Q: The target is a PIN domain nuclease from Opitutae: MVLVDTSVWIDFLRQGNEKLKKLLEDGEVVTHPLVIGELHIGNISKRKQFIKLLDDLPAIRECSHTEVLYFIEERKLYGKGIGYFDAAILCSAIIFETPLWTLDKRLDSISEALTSRWR

The starting binder is an antibody Fv: VH: EVQLVQSGAEVKKPGESLKISCKGSGYKFTHSYIGWVRQMPGKGLEWMGIIYPGNGKTRYSPSFQGQVTISADKSITTAYLQWSSLKASDTAMYYCARQDFSKYYYALDLWGQGTLVTVSS VL: DIVMTQTPLSSPVTLGQPASISCRSSQSLRRLFNINFLSWLQQRPGQPPRLLIYEASKRFSGVPDRFSGSGAGTDFTLKISRVEAEDVGVYYCMQSLQGTYTFGGGTKVEIK

The two are predicted to dock like this:
């Protein structure tokens, strides 16, 4: 199972993504509540169809705000150019041992250093 | 109502095949795993294996690897446990149970009513 | 393989008195944030198991507050503060690490 972040989903919506298509066909994709929220804010073509696709996928448990703050301090994630949502998504990936796939270079580097990276 | 409903009790002879079912309803079947648990008469619980219905991938306990087949049909929200050749020692109660992905830290949060399988000559 | 060991095997209890069940795992079930991948199940006579406690100490929905879980790492305890007639049954601990489950041998709680 692969936790797919917002950047990969946006790439898929804009121009397709054969790796994500393969993972979806293979039933290997898991979502995150914050990723779903970020996608809902966007201007989505074929919105009903896409939302139904997301609704059919399992979602990983969201860390509490306190857990995310502790995680940021424990792993020294501050000042590294990632946002709070990135840290929250990464926190879930680590707790539930689910590899994270992102196209954001900074988040990808941090995920690799924490041995949470997919690829 | 959120539930797992299993097929009815079975009485079989050694050497016969059997496939029992577990139908999930009231929730997104592809949002969780389905596990199978054996309870021999007067004994404890034994984990047999697990399936993710979304892709059909299975994992078996070493004790049950090659002994049974676990499958699922997500189009009818049903998981299956199957024997190609039953033995008298397969006499037991068989439960299906739902494992949530992460909400309950992979605990088995929903259980079927059980299917009693009796194998005797 | 993670071996789960429960004690006692049988716990006869007077109505209204406490019961305490121990579970020990052969490996630590503790992960990040002191999260422990341990749950407790109750099986009443003639019924399927049901979830009581997850993450070592969190009560599942609809479980009375007389049930409490504690412990971390390799040592866990289920307590029933005041045993009622409906609490008769067998209690199992279960580890849920990484796609393989193992159960404790069970503890029978009965009224004496």
């Amino acid at each position: 199972m692969v936790l797919v972040d917002t950047s990969v989903w946006i790439d898929f919506l804009r121009q397709g993504n054969e790796k994500l298509k393969k993972l979806l066909e293979d039933g290997e994709v898991v979502t995150h509540p914050l990723v779903i929220g970020e996608l809902h804010i966007g201007n989505i073509s074929k919105r009903k169809q896409f939302i139904k696709l997301l609704d059919d996928l399992p979602a990983i448990r969201e860390c509490s705000h306190t857990e995310v703050l502790y995680f940021i301090e424990e792993r020294k994630l501050y000042g590294k150019g990632i946002g709070y949502f990135d840290a929250a998504i990464l926190c879930s990936a680590i707790i539930f041992e689910t590899p994270l796939w992102t196209l954001d270079k900074r988040l990808d580097s941090i995920s690799e250093a924490l041995t949470s990276r997919w690829r | 109502e959120v539930q797992l409903v299993q097929s009815g009790a079975e009485v079989k002879k050694p050497g016969e095949s059997l496939k029992i079912s577990c139908k999930g309803s009231g929730y997104k079947f592809t949002h969780s795993y389905i596990g199978w648990v054996r309870q021999m008469p007067g004994k404890g619980l034994e984990w047999m294996g697990i399936i993710y219905p979304g892709n059909g991938k299975t994992r078996y306990s070493p004790s049950f690897q090659g002994q049974v087949t676990i499958s699922a049909d997500k189009s009818i929200t049903t998981a299956y446990l199957q024997w190609s050749s039953l033995k008298a020692s397969d006499t037991a109660m068989y439960y299906c149970a739902r494992q949530d992905f992460s909400k309950y830290y992979y605990a088995l949060d929903l259980w079927g009513q059980g299917t009693l399988v009796t194998v005797s000559s | 393989d993670i071996v789960m060991t429960q004690t006692p095997l049988s716990s006869p209890v007077t109505l209204g008195q406490p019961a305490s069940i121990s579970c020990r795992s052969s490996q630590s079930l503790r992960r990040l944030f002191n999260i422990n991948f341990l749950s407790w199940l109750q099986q009443r006579p003639g019924q399927p198991p049901r979830l009581l406690i997850y993450e070592a100490s969190k009560r599942f929905s609809g479980v009375p507050d007389r049930f409490s879980g504690s412990g971390a790492g390799t040592d866990f305890t289920l307590k029933i503060s005041r045993v009622e007639a409906e609490d008769v049954g067998v209690y199992y601990c279960m580890q849920s690490l990484q796609g393989t489950y193992t159960f404790g041998g069970g503890t029978k709680v009965e009224i004496k």

How does it sit on the target?

A: Structures and outcomes here are all computed, and none has been checked by experiment. Binder residues carry HC or LC, for heavy or light chain, and are numbered sequentially along each; the others belong to the target.

CDR-H1 lies along Asp55 to Pro58, while CDR-H2 meets Met1, Gly27 and Glu28. CDR-H3 reaches Met1, Val30, Arg61 and Phe96. CDR-L1 covers a hydrophobic helical patch around Phe71 and Ile95, and pairs with Glu97.

Q: Is HC K57Y+Y105L deleterious to binding?

A: Yes, severely so in the prediction. HC Lys57 in CDR-H2 forms a salt bridge with Glu28, while HC Tyr105 in CDR-H3 hydrogen-bonds to Arg61 and rests against Phe96. The replacements cannot keep those polar links, but the variant has no reliable pose to show which matters.

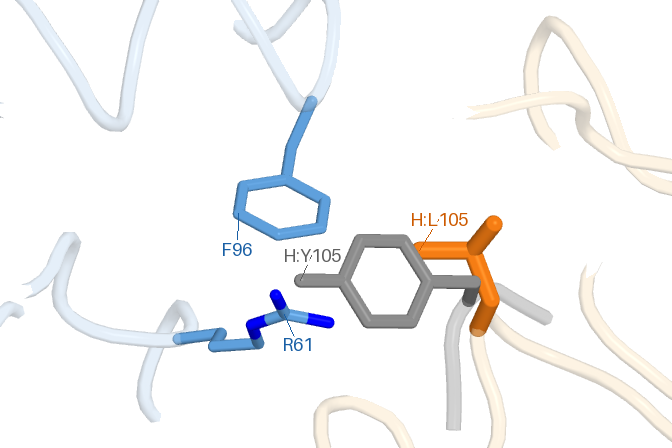
HC Y105L is shown near target Arg61 and Phe96, with the old side chain gray, the new one orange and the target's residues blue. Each close-up shows one of several predicted models, with close polar atoms joined by dashes; the text counts only contacts that most of the models share.

Q: Any binding penalty from HC K28Y+Y52V+F101R+K103Q?

A: Yes, a large predicted penalty. HC Lys28 pairs with Asp55 and Asp56, HC Tyr52 and HC Phe101 lean on Met1, and HC Lys103 grazes Arg61. Removing salt bridges and putting charge beside a hydrophobic patch could both hurt, though the new contacts are uncertain.

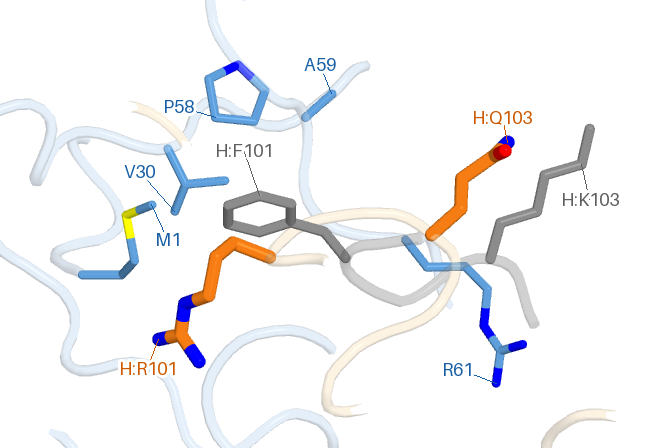
HC F101R+K103Q is shown with target Met1, Val30 and Arg61.

Q: Does HC K28Y+T30I+F101Y + LC R31Y leave affinity intact?

A: No, predicted affinity drops sharply. The swaps remove the charges facing Asp55, Asp56 and Glu97, along with the hydroxyl of HC Thr30, which bonds to the Asp56 backbone. They also add a hydroxyl near Met1 and Val30. Without a dependable pose, no single swap can be blamed.

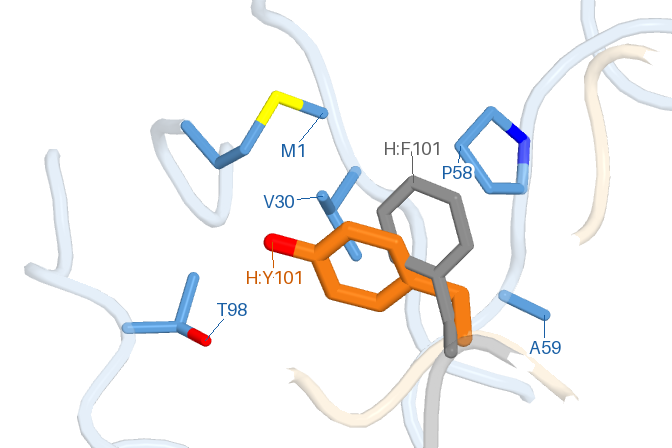
HC F101Y is shown with target Met1, Val30 and Pro58.

Q: Is HC K28N+K103V worth making?

A: Probably not; binding is predicted to fall. HC Lys103 hardly reaches Arg61, so losing the HC Lys28 salt bridges seems the likelier cause, although the variant cannot be placed with confidence.

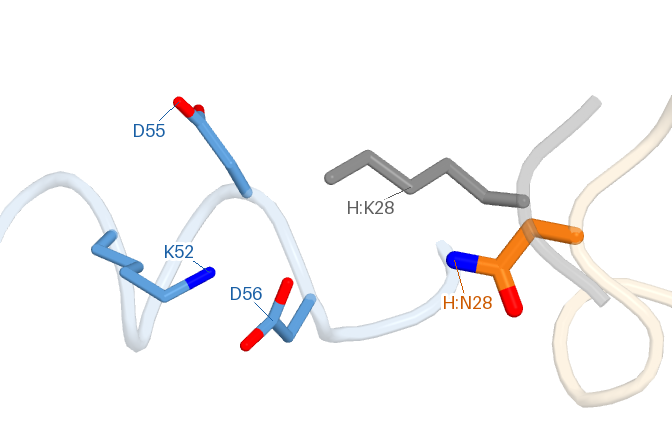
HC K28N is shown with target Lys52, Asp55 and Asp56.

Q: Does HC Y52F+Y106F harm binding?

A: Yes, the computed harm is large. Each swap deletes only a hydroxyl. HC Tyr52 touches Met1, while HC Tyr106 lies against Phe96 and bonds to its backbone. That bond may be lost, but the pose is unresolved and the old contacts hardly explain so big a fall.

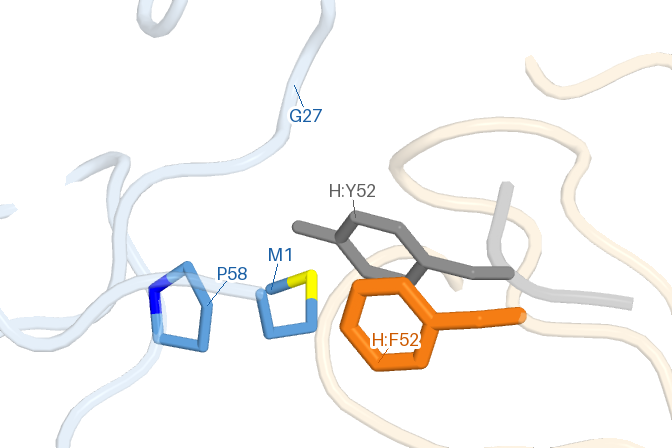
HC Y52F is shown with target Met1, Gly27 and Pro58.

Q: Any penalty from HC T30R+F101L + LC L32S+Q98N?

A: None; it brings a large predicted bonus and becomes the current lead, carrying all four swaps forward. HC Leu101 trades the old ring's contacts with Met1 and Val30 for Pro58 and a backbone-to-backbone bond with Arg61. HC Arg30 gives up the Asp56 bond, LC Ser32 loses leucine's contact with Phe71, and LC Asn98 in CDR-L3 still only brushes Glu97.

Elsewhere, HC Asn55 gains a bond to Glu28 and LC Arg31 one to the Ile95 backbone, while HC Ser102 and HC Tyr105 lose theirs to Arg61. The loops may settle better overall, but this step isolates no swap.

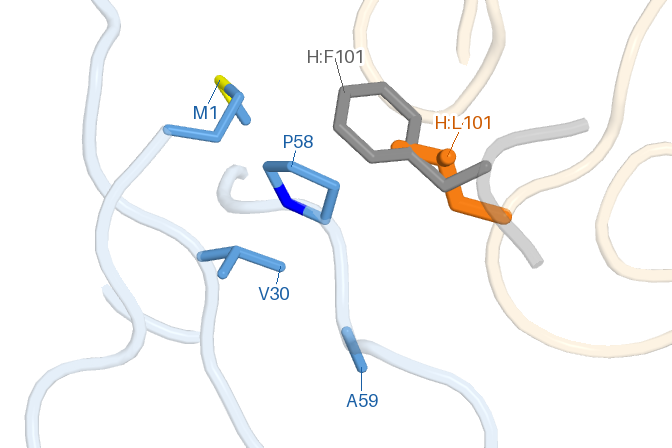
HC F101L is shown with target Met1, Val30, Pro58 and Ala59.

Q: Does affinity hold with HC K57E?

A: No, modelled affinity falls steeply. The lysine pairs with Glu28, and glutamate would set two negative charges together. No trustworthy pose emerges, but this lone swap suggests that the positive charge matters, as it may have in the first step.

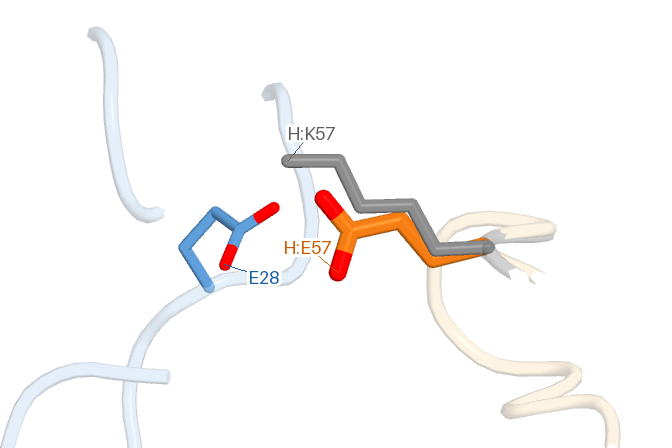
HC K57E, laid onto the earlier design's pose, is shown with target Glu28.

Q: What about HC Y105G? Worth it?

A: Probably, yes. A gain is predicted, and the swap joins the current lead. The tyrosine sits against Arg61 and Phe96 and bonds to the Phe96 backbone, whereas glycine makes no lasting contact. However, HC Tyr106 now bonds to that backbone, and HC Ser102 meets Ala59. Less bulk or more flexibility may help these neighbours fit.

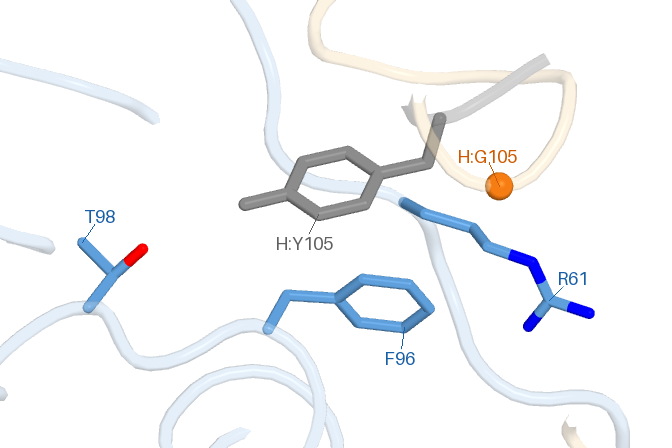
HC Y105G is shown with target Arg61, Phe96 and Thr98.

Q: Is HC Y52F + LC R31Y deleterious?

A: Yes, strongly, by prediction. HC Phe52 keeps the Met1 contact. LC Tyr31 lies against Ile94 and Ile95 and bonds to the Ile94 backbone, but forfeits arginine's Glu97 salt bridge and Ile95 backbone bond. HC His31 also loses bonds to the Asp55 and Leu57 backbones. The missing charge is a plausible cause, yet HC Y52F has now appeared in two heavy losses.

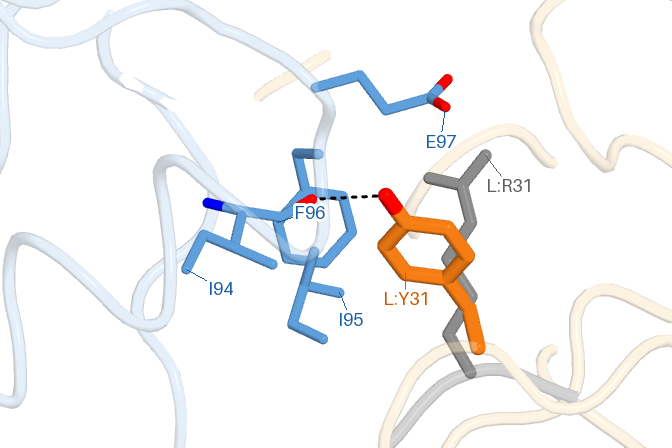
LC R31Y is shown with target Ile94, Ile95 and Glu97.

Q: Does LC F33A+K58E carry a binding penalty?

A: No, a bonus is expected, and both swaps enter the current lead. In CDR-L1, LC Phe33 lies against Thr66, Glu67 and Tyr70. Alanine keeps Glu67 and bonds through its backbone to Glu74, while LC Phe37 gains contact with Ile95. In CDR-L2, LC Lys58 sits near the like-charged Arg61, and the glutamate makes no stable contact. Reduced crowding, relieved repulsion or both could account for the gain.

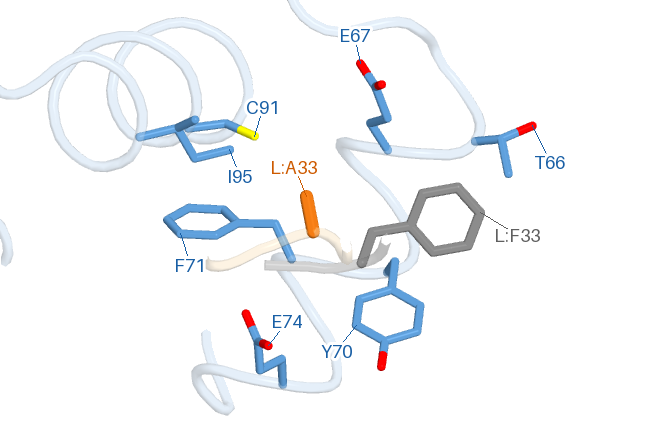
LC F33A is shown with target Thr66, Glu67, Tyr70 and Glu74.

Q: Does HC H31Y leave affinity intact?

A: No, computed affinity drops. This CDR-H1 histidine hydrogen-bonds to the backbones of Asp55, Asp56 and Leu57. Tyrosine still rests on Leu57 and Pro58 but makes none of those bonds, and HC Leu101 loses Pro58. The larger ring apparently cannot replace that polar fit.

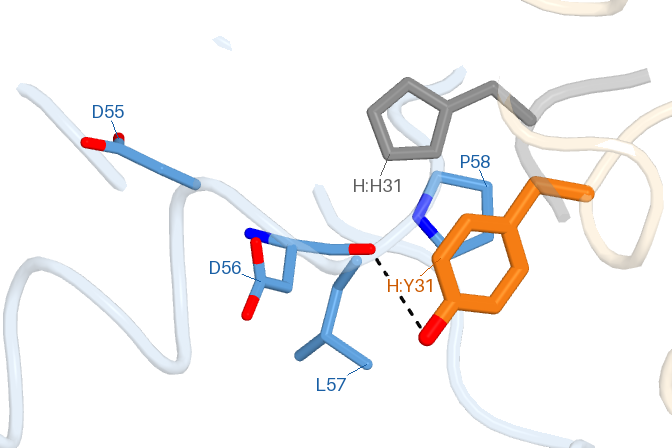
HC H31Y is shown with target Asp55, Asp56, Leu57 and Pro58.

Q: Would HC G54M+Y106T + LC I35L+N98H be worthwhile?

A: Not for binding; little change is expected, so the current lead stays. HC Met54 in CDR-H2 remains at the fringe, by Asp26 and Gly27. HC Thr106 touches Phe96 without the backbone bond, LC Leu35 keeps Glu67 but exchanges Ile95 for Arg61, and LC His98 gains a bond to Glu97. Gains and losses may cancel.

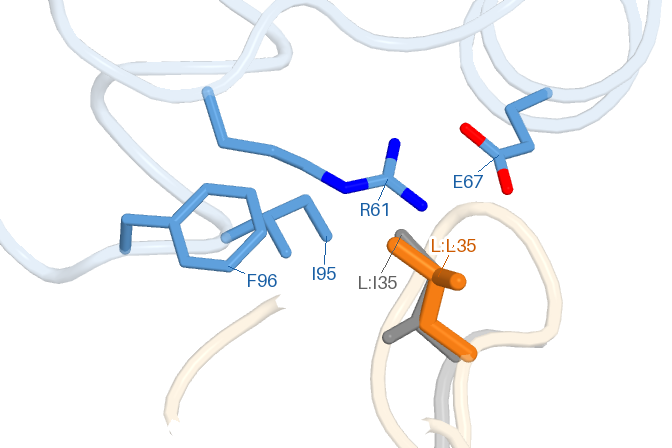
LC I35L is shown with target Arg61, Glu67 and Ile95.

Q: Is HC L101Q+Y106K + LC S32L+N98S detrimental?

A: Yes, binding is predicted to weaken. HC Gln101 keeps the Arg61 backbone bond but loses Pro58, and HC Lys106 leaves Phe96 for a salt bridge with Glu97. In the current lead, LC Ser32 bonds to Glu74 and Arg75, which leucine merely touches. LC Ser98 loses a marginal contact with Glu97. The new charge pair seemingly cannot repay these losses.

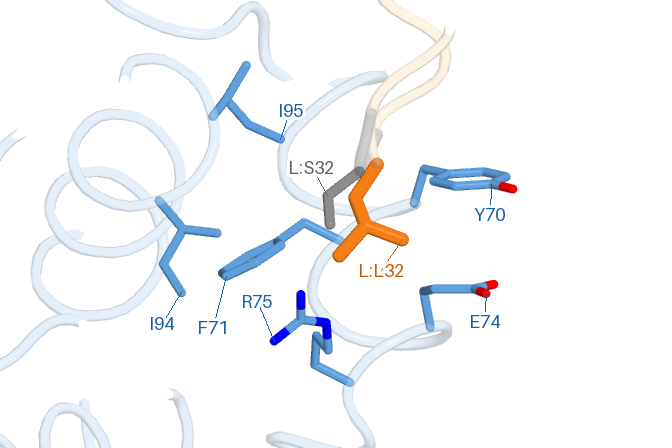
LC S32L is shown with target Phe71, Glu74 and Arg75.

Q: Any penalty from HC H31Y + LC S32T?

A: Yes, a penalty is predicted. LC Thr32 preserves serine's bonds to Glu74 and Arg75 and adds contact with Ile94. HC Tyr31 again lacks histidine's backbone bonds, and CDR-H3 loses contacts with Pro58 and Ala59. Since HC H31Y hurts alone, it is the likelier cause.

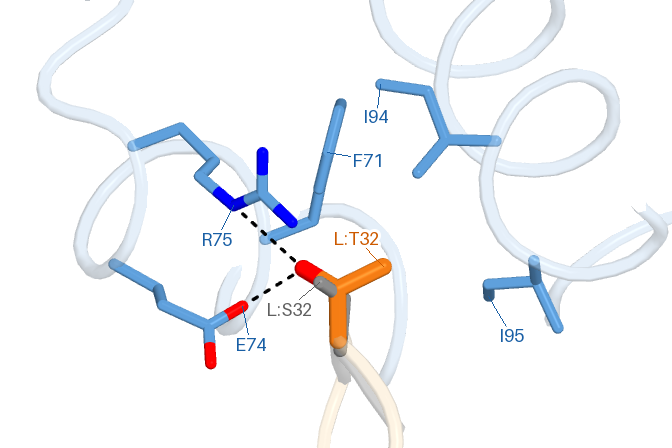
LC S32T is shown with target Glu74, Arg75 and Ile94.

Q: Which design ranks highest overall?

A: The one with HC T30R+F101L+Y105G + LC L32S+F33A+K58E+Q98N, predicted to bind far better than the start: VH: EVQLVQSGAEVKKPGESLKISCKGSGYKFRHSYIGWVRQMPGKGLEWMGIIYPGNGKTRYSPSFQGQVTISADKSITTAYLQWSSLKASDTAMYYCARQDLSKYGYALDLWGQGTLVTVSS VL: DIVMTQTPLSSPVTLGQPASISCRSSQSLRRSANINFLSWLQQRPGQPPRLLIYEASERFSGVPDRFSGSGAGTDFTLKISRVEAEDVGVYYCMQSLNGTYTFGGGTKVEIK

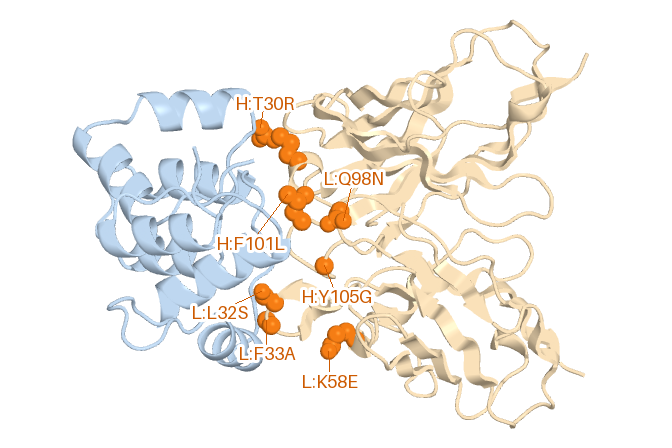
The final complex is shown with the target pale blue, the binder pale orange and the side chains that differ from the start as orange spheres.

Q: What does this target want from a binder?

A: The predictions favor positive side chains facing its acidic residues: HC Lys57 at Glu28 most clearly, and probably HC Lys28 at Asp55 and Asp56 and LC Arg31 at Glu97. They also favor HC His31 for bonding to the backbone from Asp55 to Leu57, and glycine at HC position 105.

With less certainty, because those swaps come in groups, they favor HC Leu101 on Pro58, HC Tyr52 by Met1, an uncharged contact such as HC Tyr106 on Phe96, and small LC residues at positions 32 and 33, with a hydroxyl at 32 for Glu74 and Arg75. They argue against a negative charge facing Glu28, possibly a positive one near Arg61, and bulk gained at the cost of hydrogen bonds or salt bridges.